Mutating a minibinder against a DUF4440 domain

Our target was a DUF4440 domain-containing protein from Pseudomonadota: MATSIHGNQTMNETDEVLAVAGRRATAMMAADVEGVALLLDERCVYTHSSGLTDTKESYIAALRKQAYIYHAVETVAVEHAVIIGHLVILNSVMRVSMTVKATGTSVDRKIKVTEMWVRDQEGPGWKLLISHSTNLA

We started from this 79-residue minibinder: MSKKEKAESLEKIIKSLEEQKKALEEQREDVEELLEKSSSDGEFIKFLKEQLKELDFQIEALEKLIEFIEEFIISNFNQ

The predicted pose of the binder on its target:
Amino acid sequence: MATSIHGNQTMNETDEVLAVAGRRATAMMAADVEGVALLLDERCVYTHSSGLTDTKESYIAALRKQAYIYHAVETVAVEHAVIIGHLVILNSVMRVSMTVKATGTSVDRKIKVTEMWVRDQEGPGWKLLISHSTNLA
Amino acid sequence: MSKKEKAESLEKIIKSLEEQKKALEEQREDVEELLEKSSSDGEFIKFLKEQLKELDFQIEALEKLIEFIEEFIISNFNQ
Repeated sequence: MATSIHGNQTMNETDEVLAVAGRRATAMMAADVEGVALLLDERCVYTHSSGLTDTKESYIAALRKQAYIYHAVETVAVEHAVIIGHLVILNSVMRVSMTVKATGTSVDRKIKVTEMWVRDQEGPGWKLLISHSTNLA
Repeated sequence: MSKKEKAESLEKIIKSLEEQKKALEEQREDVEELLEKSSSDGEFIKFLKEQLKELDFQIEALEKLIEFIEEFIISNFNQ
């Protein structure tokens, strides 16, 4: 019986996306660049809290150079979530702890993140279309 | 989720992003005020100008995100 708001008694689209976002976070912390790349849509627009915007290609190139070393990538809270067909939009607060290799600078802070995840028409999974970070947690 | 509930949830996302934009605009005003009051060396002035440029990039990027989501609402809920 499907009396739930957005899905069934097992898992809805938001829960699926949160699990995939967790896999991306794990891959980031493991420096598993190919694991991250598999979860990004080819059209991905990745905006860092500085305002710098990467494509999928430029972001993955930066990860291959180990420009960032991630120690923690954690969802602290999901403030809003919307499911529209094959799209999920999340507004979250995340904790990110990382070291910038070039400078040795370490960051450990909470940020606000908006993510848009799309269901891959050719595969069973979700891929990240937009990641937008704002340094305002 | 009903069409009305989806529209209300998207509205909350937009409102949250507008609040983030306002916060960035307030930070920008603070940096501008420091720049106007500064008479120190050129390195500090250069740093403040770089901060303004970064805030402008952040605000512009956030505006584009808001526009994208708003256009998505129009395309999916004005049928």

The site lay mostly on the target's strands. The binder's first helix ran past target residues H80, V82, I89 and N91 toward K112, T134 and L136. Its second helix reached from the target's S50 loop across H132, T114, I130 and M116 to L87 and I84. Every structure and binding effect here was computed, and none was measured. Each mutation was made in the binder, on the running best.

We began with K6R, S9T, A23F and F57K, which together were predicted to benefit binding. R6 settled against the target's V82, which lysine had only grazed, and T9 kept serine's contact there. F23 met target L136, as alanine had, while K57 stayed marginal beside the S50 loop. More side-chain surface against V82 and L136 may have helped, though no mutation was tested alone. All four were carried forward.

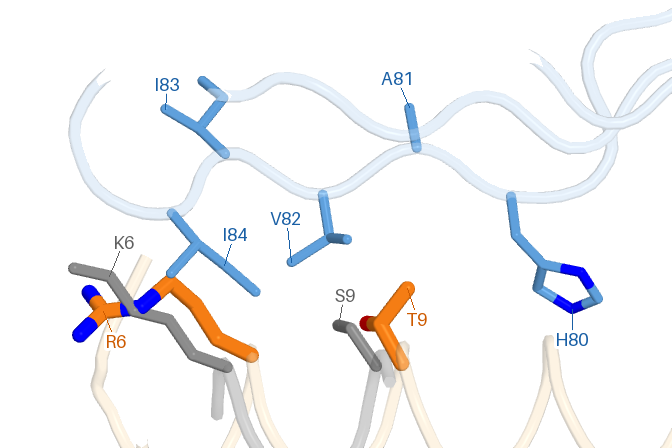
S9T and K6R beside target residues H80 to I84, with old side chains gray, new ones orange and the target's residues blue. Dashes in these pictures mark polar contacts in a single prediction; some don't hold up in repeat predictions, and the text doesn't count them.

Next came K12I with E54Q, and of the two designs, the better predicted binder was the running best. Position 12 still lay against the target's H80, and position 54 still skimmed S50. Both mutations removed a charge, but the unchanged contacts did not explain the decline.

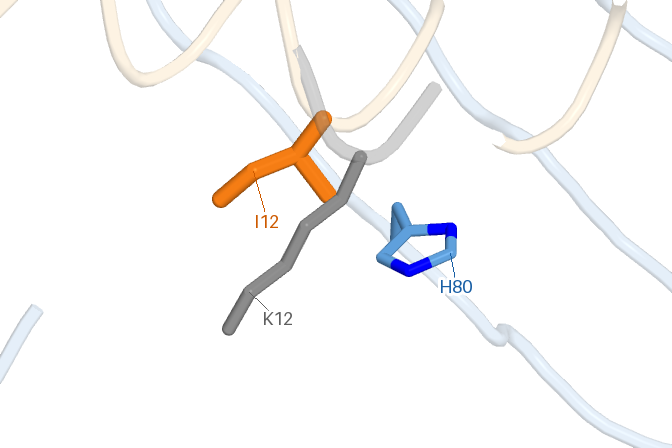
K12I beside target H80.

Once I13N and N76V were made, the binder was expected to grip far more loosely than the running best, and it could not be placed reliably. I13 had rested on target H80, I89 and N91, whereas N76 had only brushed I84. Putting a polar amide in isoleucine's well-packed place seemed the likelier cause.

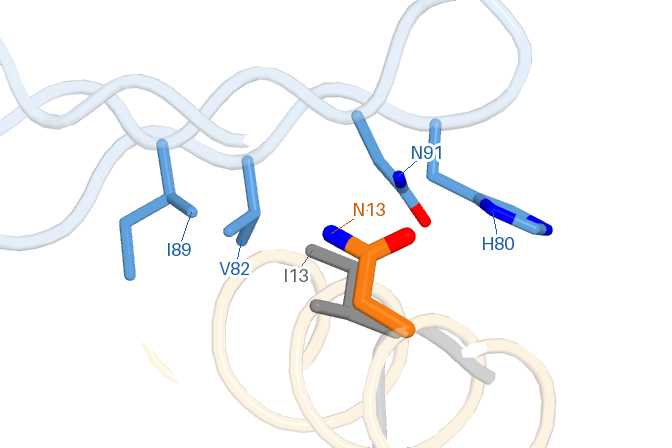
I13N, laid onto the earlier design's pose, with target H80, V82, I89 and N91.

With Q20G and F72L, modelled binding surpassed that of the running best. Glycine gave up glutamine's contact with target K112 and its hydrogen bond to T134, while the binder's S16 gained a hydrogen bond to K112. L72 kept target L87 and exchanged I84 for M116, a greasy neighbourhood suited to leucine. Smaller side chains may have let the helices reseat, even though binder I13 and L24 slipped off I89 and T134. This became the running best.

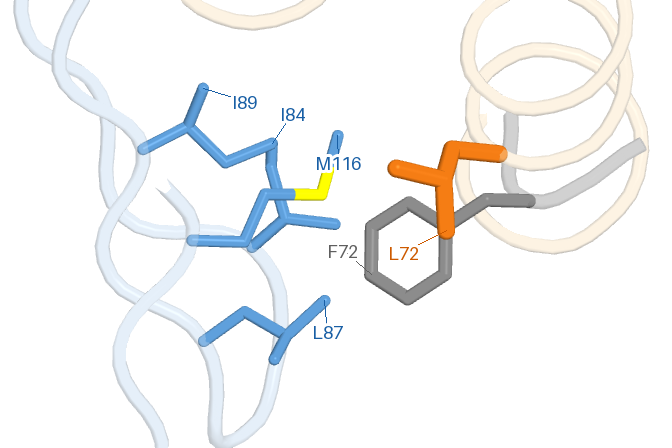
F72L among target I84, L87, I89 and M116.

The R6L and A61V variant was predicted to show much weaker binding, with no dependable placement. R6 had stretched along target V82 and I84, and A61 had sat just within reach of T47 and H132. Leucine may have lacked arginine's reach, or the branched valine may have crowded the second helix.

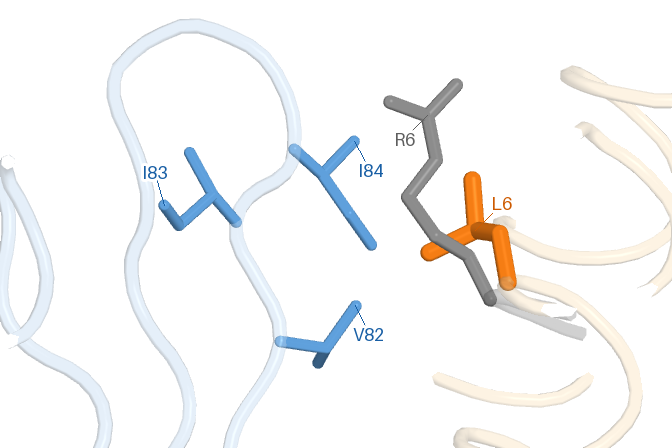
R6L beside target V82, I83 and I84.

For predicted binding, S16A with N76F was strongly detrimental. Alanine lost serine's hydrogen bond to target K112 and only grazed N91. F76 kept asparagine's contact with target I84 and added G85. The missing hydroxyl may have outweighed that extra surface, though the bulky ring could itself have been unwelcome.

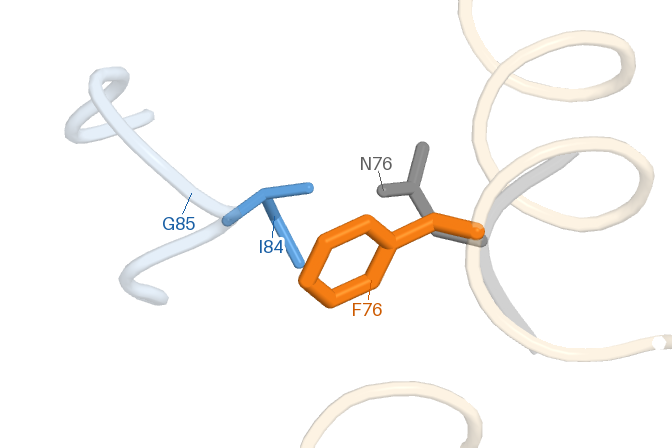
N76F beside target I84 and G85.

Between the running best and a variant carrying M1Y, R6T, F23H and L65K, the calculations favored the running best by far. The variant's position was unresolved. M1 had been peripheral, but R6 had covered target V82 and I84, F23 had met A137, and L65 had lain on T114 and H132. Burying a lysine charge in leucine's place was one plausible cost among several.

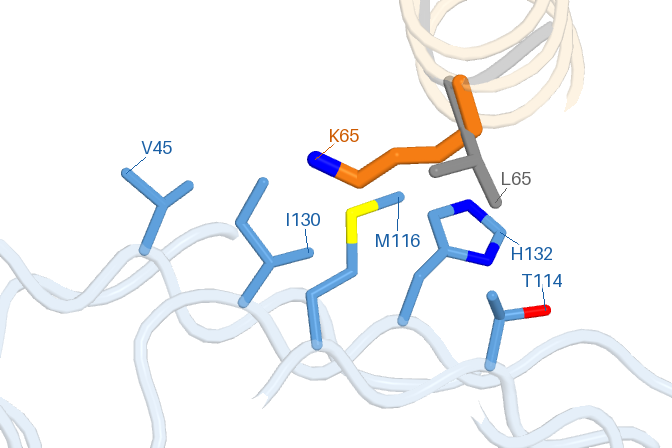
L65K, laid onto the earlier design's pose, with target V45, T114, M116, I130 and H132.

After L24F and L65Y, the modelled grip was much looser. F24 pressed against target T134, which leucine had hardly reached. Y65 kept H132 but left T114 for M116 and I130. Elsewhere, binder F68 lost I130, Q58 moved from S50 to G51, and I13 moved from N91 to I89, while S16 gained a hydrogen bond to N91. The two rings apparently shifted the interface into a poorer fit.

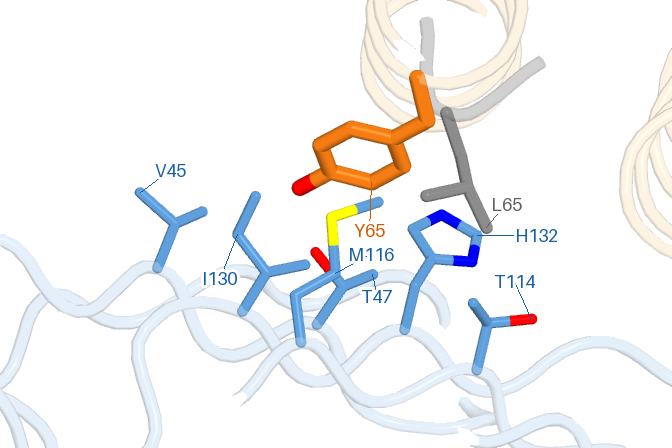
L65Y among target V45, T47, T114, M116, I130 and H132.

Predicted binding of the F23R and F68I variant resembled that of the running best. R23 lost phenylalanine's contact with target A137 and merely brushed N135 and L136. I68 held on to M116 but not I130. Neither ring appeared essential, but with no clear gain, the running best stayed.

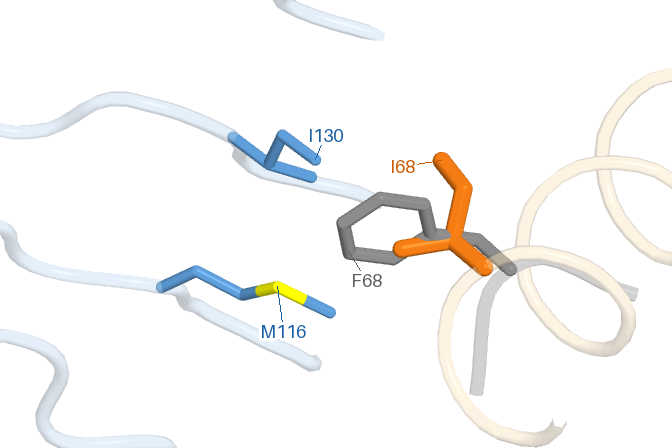
F68I beside target M116 and I130.

A variant with L10I, Q58Y, L65H and F77V was expected to bind far more weakly, and no trustworthy complex emerged. L10 had covered target V82 and I84, F77 had touched I84, and Q58 had hydrogen-bonded to the backbone of S50. Losing that amide or putting a polar ring in L65's seat on T114 and H132 could each have hurt.

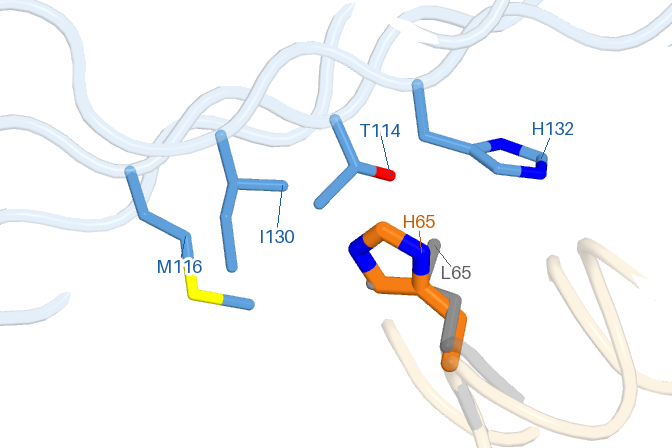
L65H, laid onto the earlier design's pose, with target T114, M116, I130 and H132.

The combination of T9W, F23Y, L65S and F77W was very harmful to computed binding and left the placement uncertain. Larger side chains replaced those meeting target V82, A137 and I84, while a small polar serine replaced leucine over T114 and H132. Crowding in one place and a gap in another were both possible.

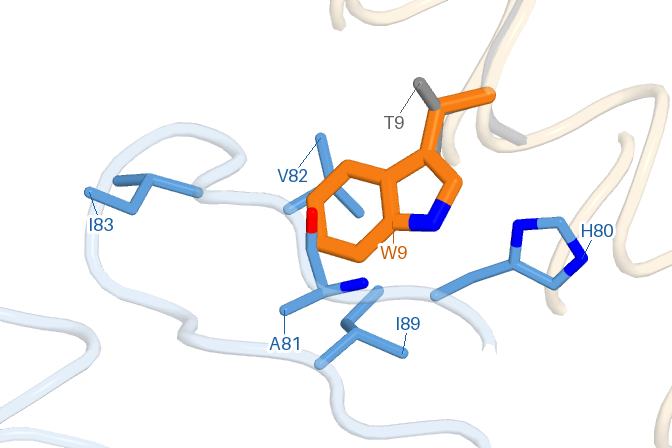
T9W, laid onto the earlier design's pose, with target H80, A81, V82, I83 and I89.

When A7L and L24A were compared with the running best, the better predicted binder was the variant. Position 7 made no lasting target contact before or after, and A24 gave up leucine's faint touch on T134. The gains appeared elsewhere: binder F23 reached target N135, Q58 hydrogen-bonded to N135, and L62 met T134. Trimming position 24 may have let these neighbours approach, although L7 could have contributed through the binder's own fold. Both mutations were kept.

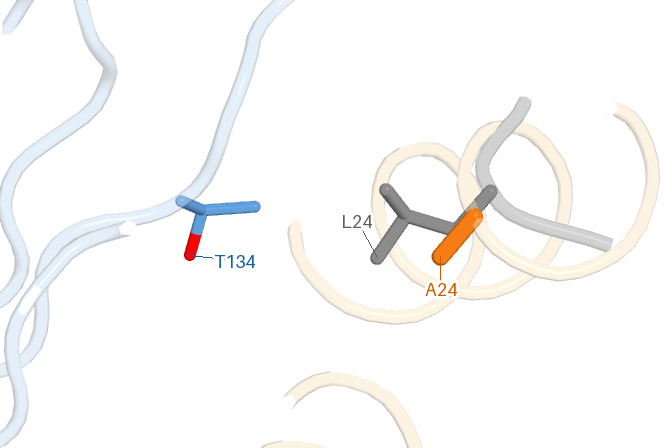
L24A near target T134.

With M1F, L10V, I13N and A61L in place, the predicted hold was far weaker, and the binder found no convincing position. Valine shortened the side chain covering target V82 and I84, and asparagine again replaced I13 over H80 and N91. The other two mutations enlarged residues that had scarcely touched the target. The repeat strengthened suspicion of I13N without isolating it.

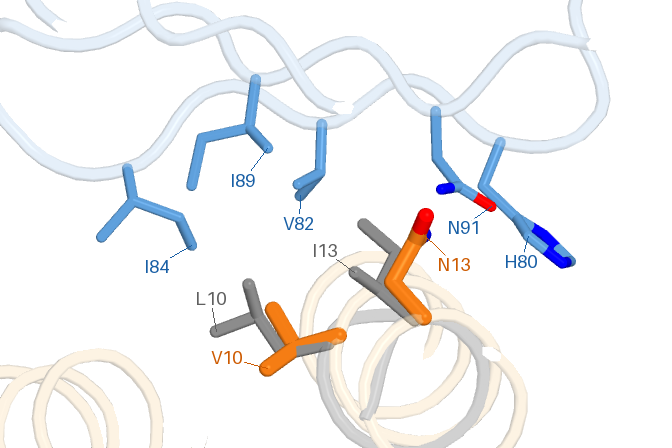
I13N and L10V, laid onto the earlier design's pose, with target H80, V82, I84, I89 and N91.

Modelled binding with I13L, A61G, L62K and L72D trailed far behind the running best, and the arrangement was unreliable. L62 had lain on target H132 and T134, and L72 on L87, so placing charges there probably carried a cost. Glycine could also have loosened the helix, leaving us unable to judge the milder I13L over H80 and N91.

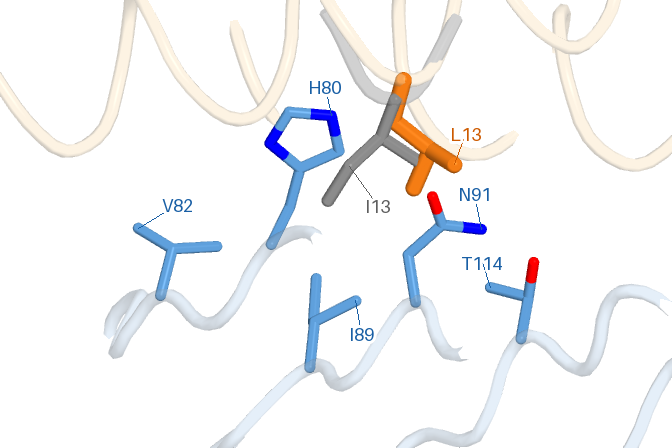
I13L, laid onto the earlier design's pose, with target H80, V82, I89, N91 and T114.

The variant bearing R6Y, S16D, L17S and K57Y was predicted to bind much more weakly and could not be positioned with confidence. Tyrosines replaced flexible, positive side chains at target V82, I84 and G51, and L17, close to T114 and T134, became polar. Aspartate might in principle have paired with target K112, as S16 had, but no benefit showed in this company.

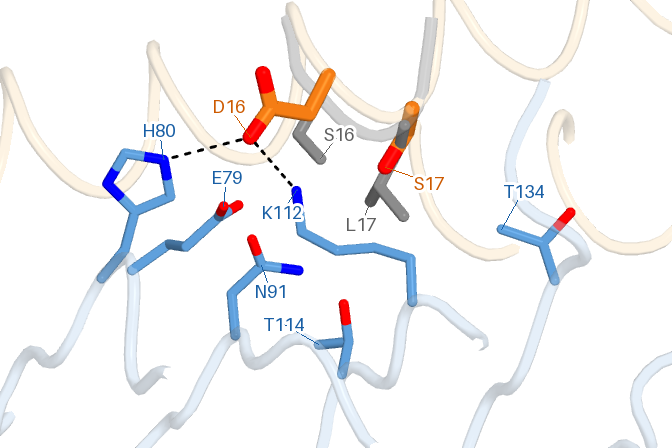
S16D and L17S with target E79, H80, N91, K112, T114 and T134.

As far as predicted binding went, T9N, L17S, E54H and L72Y were together severely detrimental, again leaving the complex ill-defined. T9 had contacted target H80 and V82, and L72 had contacted L87, so both nonpolar contacts acquired polar groups. L17 and E54 had only skirted the target, although L17S may have weakened the binder's own core.

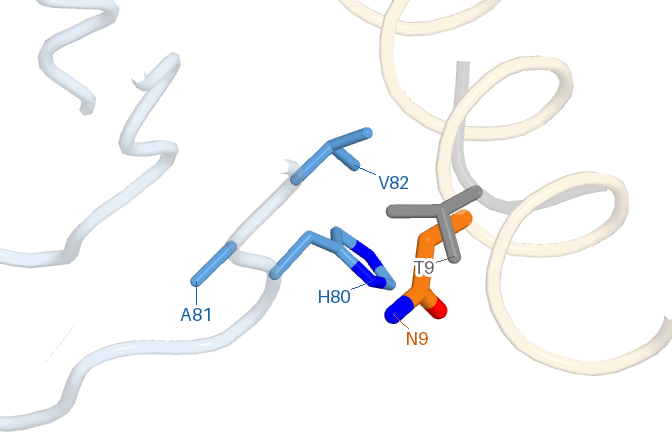
T9N with target H80, A81 and V82.

The overall best carried K6R, A7L, S9T, Q20G, A23F, L24A, F57K and F72L. It had a confidently modelled interface and was predicted to bind far better than the start: MSKKERLETLEKIIKSLEEGKKFAEEQREDVEELLEKSSSDGEFIKFLKEQLKELDKQIEALEKLIEFIEELIISNFNQ

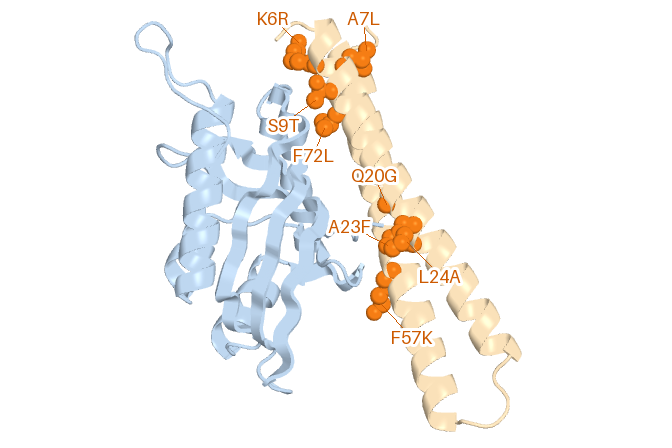
The whole final complex, with the target pale blue, the binder pale orange and side chains that differ from the start as orange spheres.

So what did this target want? On the first helix, the predictions favored a long R6 and a nonpolar L10 over target V82 and I84, with compact T9, long K12 and hydrophobic I13 around H80. On the second, they favored leucines at 62, 65 and 72, spanning target T134, H132, T114 and L87. Hydrophobic residues at 68, 69 and 77 covered M116, I130 and I84, and isoleucine seemed acceptable at 68.

The favored polar anchors were binder S16, to target K112, and Q58, to N135 and the backbone of S49 and S50. The predictions also favored small residues at 20 and 24 and keeping alanine at 61, while position 23 tolerated phenylalanine or arginine. They argued against asparagine at 13, charges in the row of leucines, and polar or aromatic replacements for L65. Since mutations always came in groups, these single-position preferences remained inferences.